# A helical minibinder against an abortive infection protein-like domain

Let's begin with a tyrosine. It sits in a loop of our target, an abortive infection protein-like C-terminal domain-containing protein from the Terrabacteria group, and side chains from two helices of our 94-residue minibinder gather around it.

Here is the target: MANLSYREKLLFEGLFGMDSGYVLDFSNSTFARFIAETINLDIYDGDGYQEYCSKANKLRQIWSKEPNAVVGKLMDELLNYYEDYHNRMAEPLSEQQIKTINELRTVTKKLMGTDITINLPHKSEETLQTLMEDINDSLSRNKPTLVLDRLHTFATKLLRQACIDNDINVLDGKGNYLPLHSLAGMLKKKYEKDQIFESSFTLRALQNSISLFDSYNDIRNTKSYAHDNEILNSVEADFVVRAMANVITFIDKIETNRKKVDSQKQSEADNVPIELPF

And here is the starting binder: SVQALIETREQWQRDMPEYMRVSLQQVARNEALYRRLEAQYANPDLSEEERAQLRSQMAIVAQVIRQQQQDNRDMEADFRGKQAQLAALIAALS

A model of the two together, with the target as the first chain:
Amino acid sequence: MANLSYREKLLFEGLFGMDSGYVLDFSNSTFARFIAETINLDIYDGDGYQEYCSKANKLRQIWSKEPNAVVGKLMDELLNYYEDYHNRMAEPLSEQQIKTINELRTVTKKLMGTDITINLPHKSEETLQTLMEDINDSLSRNKPTLVLDRLHTFATKLLRQACIDNDINVLDGKGNYLPLHSLAGMLKKKYEKDQIFESSFTLRALQNSISLFDSYNDIRNTKSYAHDNEILNSVEADFVVRAMANVITFIDKIETNRKKVDSQKQSEADNVPIELPF
Amino acid sequence: SVQALIETREQWQRDMPEYMRVSLQQVARNEALYRRLEAQYANPDLSEEERAQLRSQMAIVAQVIRQQQQDNRDMEADFRGKQAQLAALIAALS
Repeated sequence: MANLSYREKLLFEGLFGMDSGYVLDFSNSTFARFIAETINLDIYDGDGYQEYCSKANKLRQIWSKEPNAVVGKLMDELLNYYEDYHNRMAEPLSEQQIKTINELRTVTKKLMGTDITINLPHKSEETLQTLMEDINDSLSRNKPTLVLDRLHTFATKLLRQACIDNDINVLDGKGNYLPLHSLAGMLKKKYEKDQIFESSFTLRALQNSISLFDSYNDIRNTKSYAHDNEILNSVEADFVVRAMANVITFIDKIETNRKKVDSQKQSEADNVPIELPF
Repeated sequence: SVQALIETREQWQRDMPEYMRVSLQQVARNEALYRRLEAQYANPDLSEEERAQLRSQMAIVAQVIRQQQQDNRDMEADFRGKQAQLAALIAALS
């Protein structure tokens, strides 16, 4: 669900003429294509959207079902489309329309930037369960690339917290946070030392999966990778997302079990009678 | 499951009339707008620039009406096809 206020929704509704059941001048097919090309979402093939409803209701469902970054991207591109339409029609925008667009641009930037900035220690808004639901939705929609940045951010936060909970220093020598692959390496060493697993294969698989994910994300974000092969990117992204989702789930289970065991040991220690010196 | 197919069919049977109601209201609004532009265009005192602008506006509104009507035909055809498919599946599985 995107963080759009009632007022912000009313501004979009009014600007795009959504009371009519339409969004701007789109036909059903051009609307579907615009959304697919903008955010890789198919709202017409039964992926949780109401089958028979107006384009405006499809857009309202996007607001209620999709995360901030996806909605922010789409709405920002719809604002571009609105301006382009007025330019093509030689219809200058009024002062009020310009003010509304500028206000809505700050809303779309906040939506896109909010997802990027959710690295802060206050993580009560995004749980593993919520992330896994979003990952599964993206995979079932064959859109694994939509979750890569969120997955990297969550994995980094998870591993950092796991390191902190295991008394591992998460800062480099300059006071900067360690990157994901370094956190994984340090956590692996801790698990080896504590003999959490019977087989070294599990620890190697965990480290290798994180290293592949981190390398893939770096390559995807550089100029040399992003330009020529969308189909291969989707297949590679699907593999990497599934591998990393499994690793995240596995680490979470390890840390949850470790904390449960530690809590039981503390409870048992607290129940031992205190022997007073007198 | 058969119950899930029945529920889907019933949901679509509720949704489709509402889609058509909204879309037909919008067609009617654009038809009314087109008629108002026609009335303005009939004024013999218009400048050539005013005539050209009204012609352009009427062309845009006419195209919007054609698109809405085509959307409605496509959606009706899709609905009928999917209703027939669901009915056949429900019958086969019952």

That tyrosine is the target's Y52, and the binder meets it with W12, D15 and M16 from helix 1 and M75, D78 and F79 from helix 2. Every structure and binding effect here is computed, not measured. We compare each mutant with the template, meaning the best design so far.

## Q68I/D78R

Scoring Q68I/D78R suggests poorer binding to the target. On helix 2, isoleucine 68 rests against the target's Y22, as the glutamine does. Arginine 78 replaces a negative charge near the target's E51 and forms salt bridges with its D45 and E51, but gives up the hydrogen bond to Y52. That loss may matter, though we cannot separate the two mutations. We keep neither.

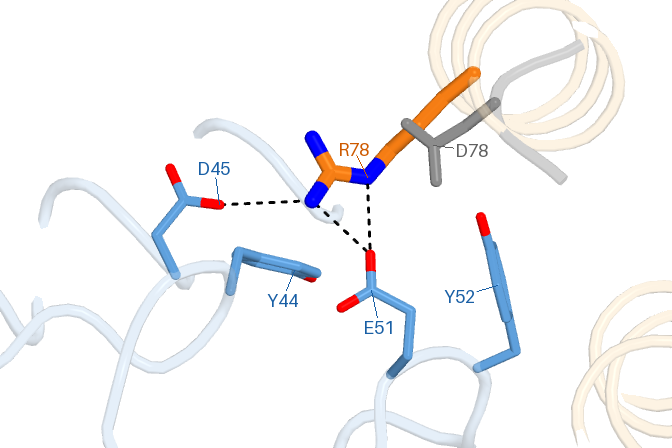
D78R, with the old side chain in gray, the new one in orange, and target residues Y44, D45, E51 and Y52 in blue. In every panel, a dashed line is a polar contact in that particular model; only those that persist from model to model count as bonds in the text.

## K82G

The modelled interaction of the K82G mutant loses strength against the template. This helix 2 lysine forms a salt bridge with the target's E51, while glycine makes no lasting contact and may also loosen the helix. A new contact between binder Q67 and target S27 apparently does not compensate, so the lysine stays.

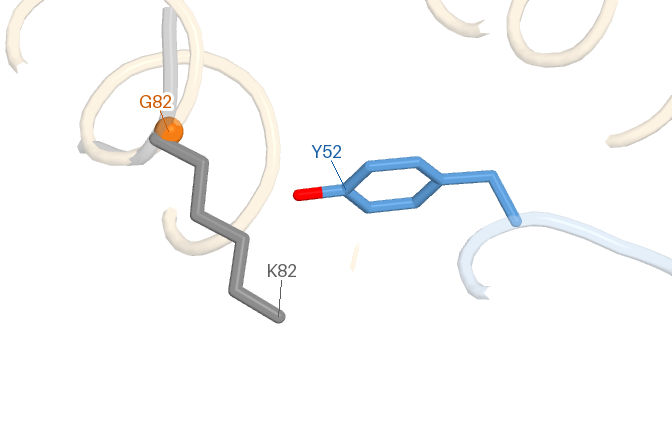
K82G near target Y52, with the old binder laid onto the new pose.

## Y19I/D71Q

The predicted affinity of Y19I/D71Q falls far below the template's. In the template, Y19 on helix 1 lies against the target's C53, and D71 on helix 2 hydrogen-bonds to the backbone of the target's N28. The mutant cannot be placed reliably on the target, so we have no new contacts to read and cannot divide the blame. We set it aside.

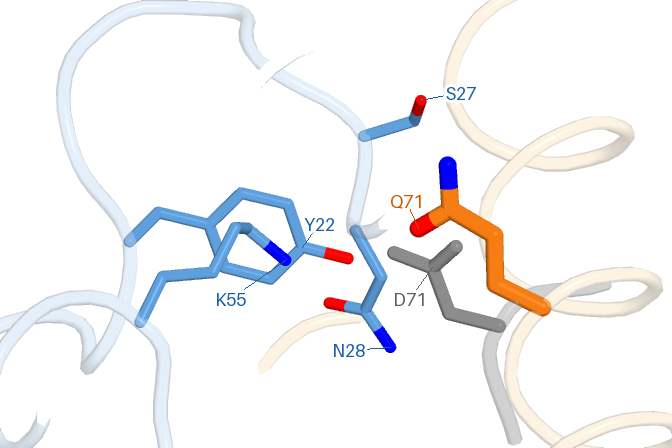
D71Q laid onto the earlier design's pose, with target Y22, S27, N28 and K55.

## D15F

For D15F, the calculation suggests much poorer binding. The aspartate on helix 1 hydrogen-bonds to the target's Q50 and touches its Y52. Phenylalanine cannot make that bond and may be too bulky here, although without a trustworthy bound structure this is only an inference. The template is unchanged.

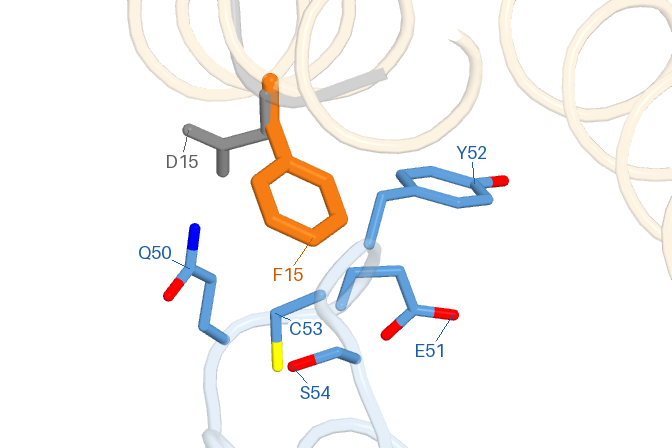
D15F laid onto the earlier design's pose, beside target residues Q50 through S54.

## I60A/D71H

The computed interaction of I60A/D71H is far weaker than the template's. Both positions are on helix 2, where I60 leans on the target's M89 and D71 meets its N28. Alanine removes hydrophobic bulk, and histidine puts a ring in place of a short carboxylate. Either could hurt, and no dependable binding arrangement emerges to tell us which. We drop both.

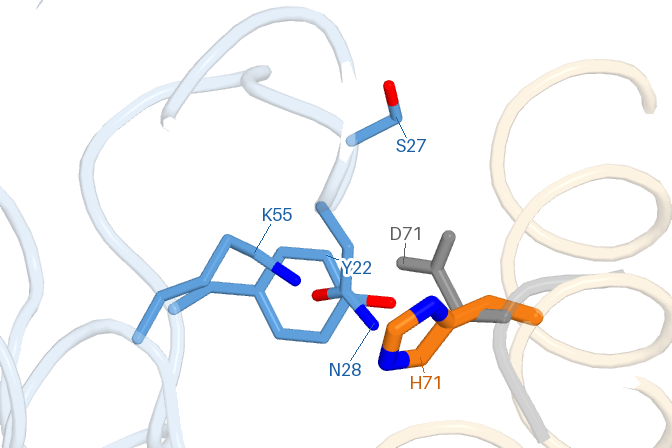
D71H laid onto the earlier design's pose, with target Y22, S27, N28 and K55.

## D15A

The affinity expected from D15A trails that of the template. Alanine loses the hydrogen bond to the target's Q50 and only grazes its Y52. Notice that a small side chain fares poorly too, though less so than phenylalanine. That suggests the polar contact itself is useful, and we keep the aspartate.

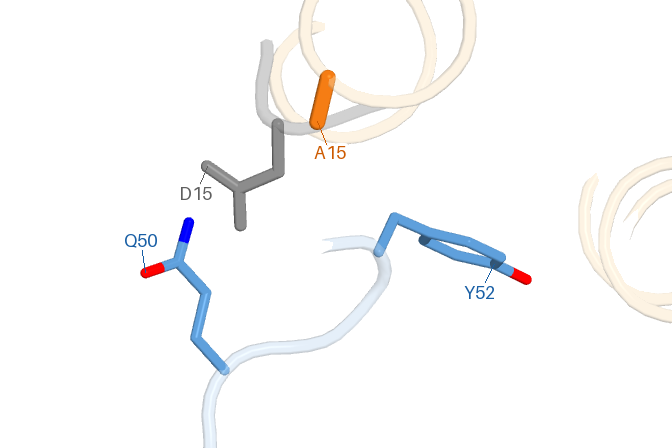
D15A beside target Q50 and Y52.

## R29D

Scoring R29D predicts far better binding. The long arginine on helix 1 just brushes the target's S20, whereas the short aspartate hydrogen-bonds to the target's Y22. The backbones of binder Q25 and Q26 now bond to that tyrosine as well, and Q26 also bonds to the backbone of target F26. Binder Q68, meanwhile, loses touch with Y22. The aspartate plausibly lets helix 1 settle against this loop. This mutant becomes our template.

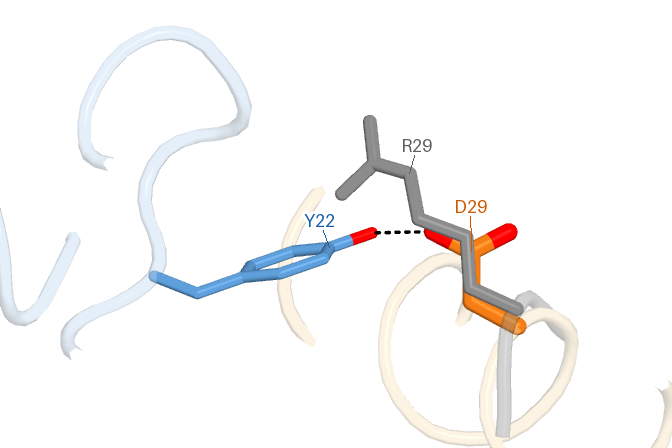
R29D and target Y22, with the old binder laid onto the new pose.

## M16Y/Q67D

With M16Y/Q67D, the modelled interaction gains strength over that template. Tyrosine 16 on helix 1 keeps the methionine's contact with the target's Y52, now through an aromatic ring. On helix 2, Q67 touches the target's S27 and hydrogen-bonds to its S29, while the aspartate merely skims S27.

Elsewhere, binder S23 gains a hydrogen bond to target N28, and binder Q26 and Q68 bond to the target backbone at L24 and D25, respectively. Binder D71 loses its bond to S27. We cannot credit either mutation alone, and we carry both forward.

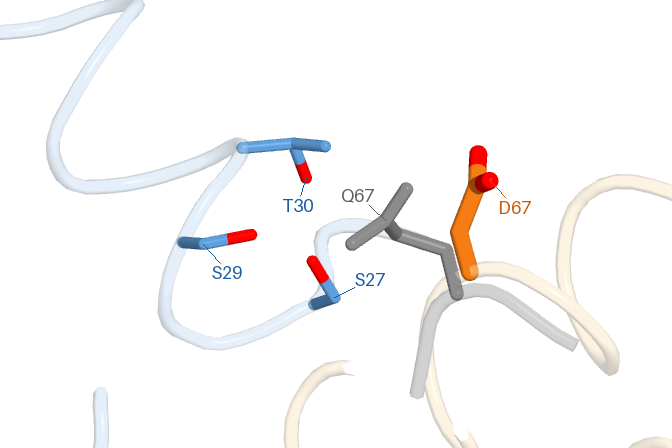
Q67D beside target S27, S29 and T30.

## Q53L

The predicted affinity of Q53L roughly equals the template's. Glutamine and leucine both sit against the target's A90 from helix 2, so a more hydrophobic side chain seems to add little. We stay with glutamine.

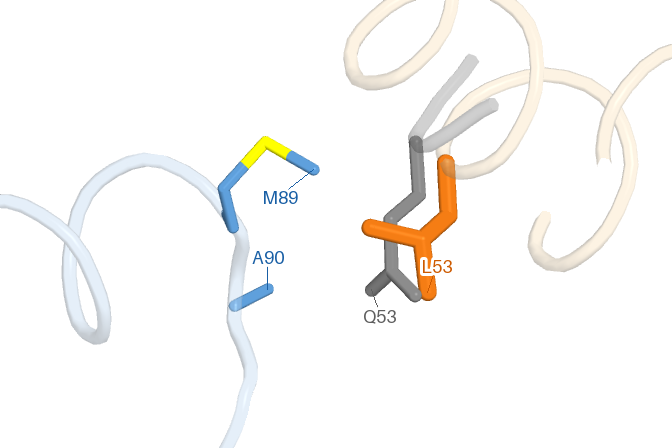
Q53L beside target M89 and A90.

## W12I

The calculation for W12I suggests essentially unchanged binding. Tryptophan on helix 1 covers the target's E51 and Y52, and isoleucine reaches only Y52. The hydrogen bonds recently gained by binder S23, Q26 and Q68 disappear. In exchange, binder D71 bonds to target S27, the backbone of binder F79 bonds to Y52, and binder K82 presses against E51. These shifts may cancel out. The template keeps its tryptophan.

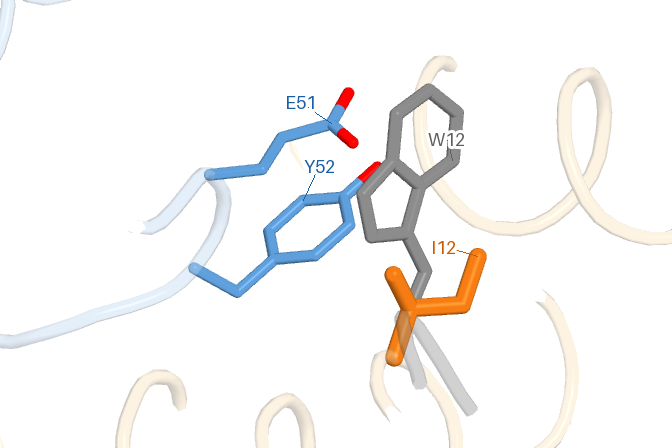
W12I beside target E51 and Y52.

## Q68V

The Q68V mutant makes a stronger computed interaction than the template. Valine on helix 2 preserves the contact with the target's S27 but loses the glutamine's hydrogen bond to the backbone of target D25. Binder V22 trades the target's Y22 for its S54, and binder Y19 and S23 lose contacts with target N28. A compact nonpolar side chain may fit well here, but the contacts do not clearly explain the gain. Valine joins the template.

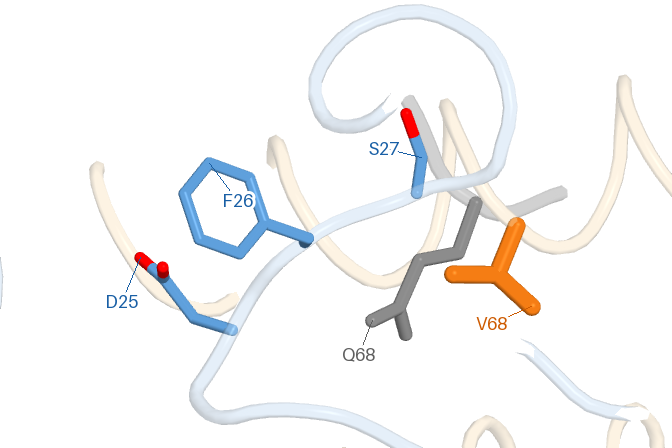
Q68V beside target D25, F26 and S27.

## M75W

The affinity expected from M75W about matches that of the template. Methionine on helix 2 touches the target's Y52, and tryptophan extends to its N28 and Y44 as well. The broader contact brings no evident benefit, so methionine remains.

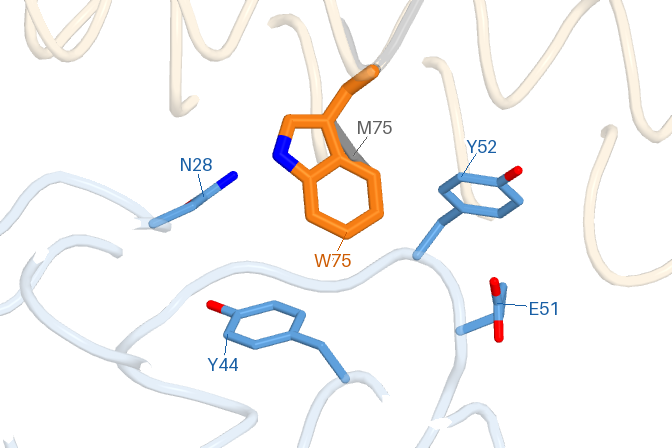
M75W among target N28, Y44, E51 and Y52.

## Q57M

Scoring Q57M predicts little change in binding. Both side chains reach from helix 2 to lie against the target's M89, but only glutamine hydrogen-bonds to its backbone. Perhaps that bond is worth little, or methionine's packing makes up for it. We retain glutamine.

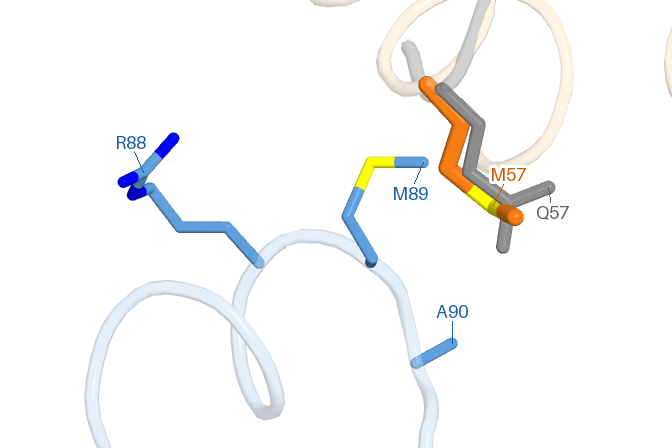
Q57M beside target R88, M89 and A90.

## M75Q

The modelled interaction of M75Q keeps about the strength of the template. Methionine's packing against the target's Y52 gives way to glancing contacts with that ring and the target's N28. Taken with the tryptophan result, this suggests a tolerant position, and we leave it as it is.

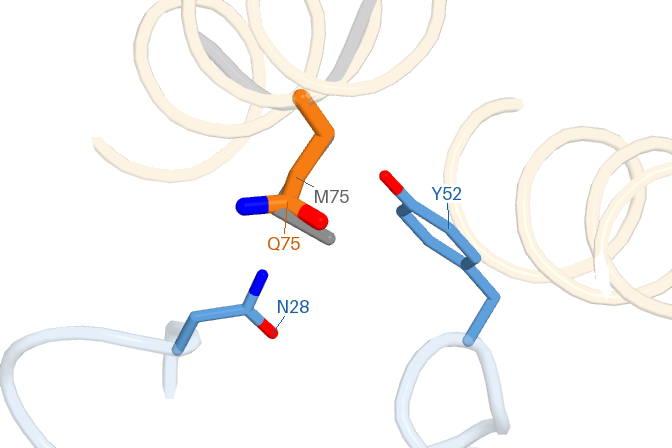
M75Q near target N28 and Y52, with the old binder laid onto the new pose.

## D71L

The predicted affinity of D71L trails the template's by a wide margin. The aspartate nestles against the target's S27 and N28 and hydrogen-bonds to the N28 backbone. Leucine has a similar shape but cannot make that bond, and the mutant finds no convincing placement. This time position 71 changes alone, so losing the aspartate could also account for the two double mutants that replace it. We keep D71.

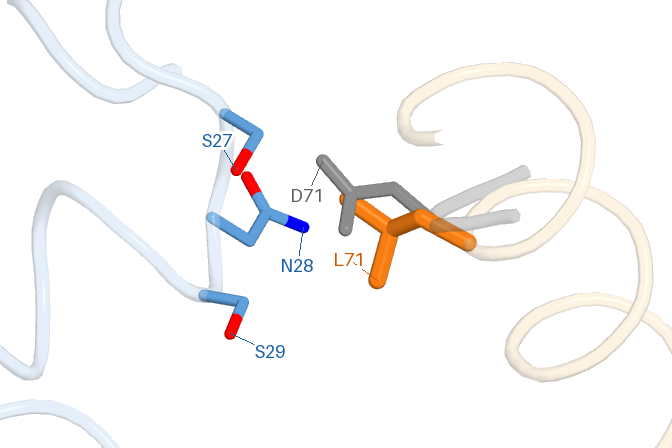
D71L laid onto the earlier design's pose, with target S27, N28 and S29.

## M16Y/R29D/Q67D/Q68V

Our best design carries these four mutations and is predicted to bind far better than the start, with a confidently modelled interface.

Here is its sequence: SVQALIETREQWQRDYPEYMRVSLQQVADNEALYRRLEAQYANPDLSEEERAQLRSQMAIVAQVIRDVQQDNRDMEADFRGKQAQLAALIAALS

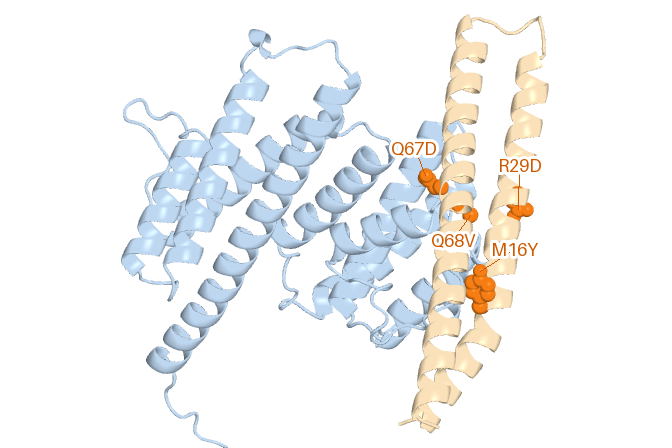
The whole final complex, with the target in pale blue, the binder in pale orange, and the M16Y/R29D/Q67D/Q68V side chains as orange spheres.

So what does this target want? Above all, the predictions favor short, hydrogen-bonding aspartates facing its loops: binder D29 for target Y22, binder D71 for the backbone of target N28, and binder D15 for target Q50. They also favor lysine at binder position 82 opposite the target's E51, valine at 68 against its S27, and the binder's Y16 and D67 taken as a pair.

Aromatic and nonpolar side chains surround the target's Y52, but binder positions 12 and 75 allow some variety, as do 53 and 57 near the target's M89 and A90. Extra bulk or hydrophobicity at 53, 57 or 75 brings no predicted gain.

The predictions argue against arginine at 29, glycine at 82, and the Q68I/D78R pair, despite its salt bridges. And they warn us against trading the binder's aspartates at 15 and 71 for nonpolar side chains.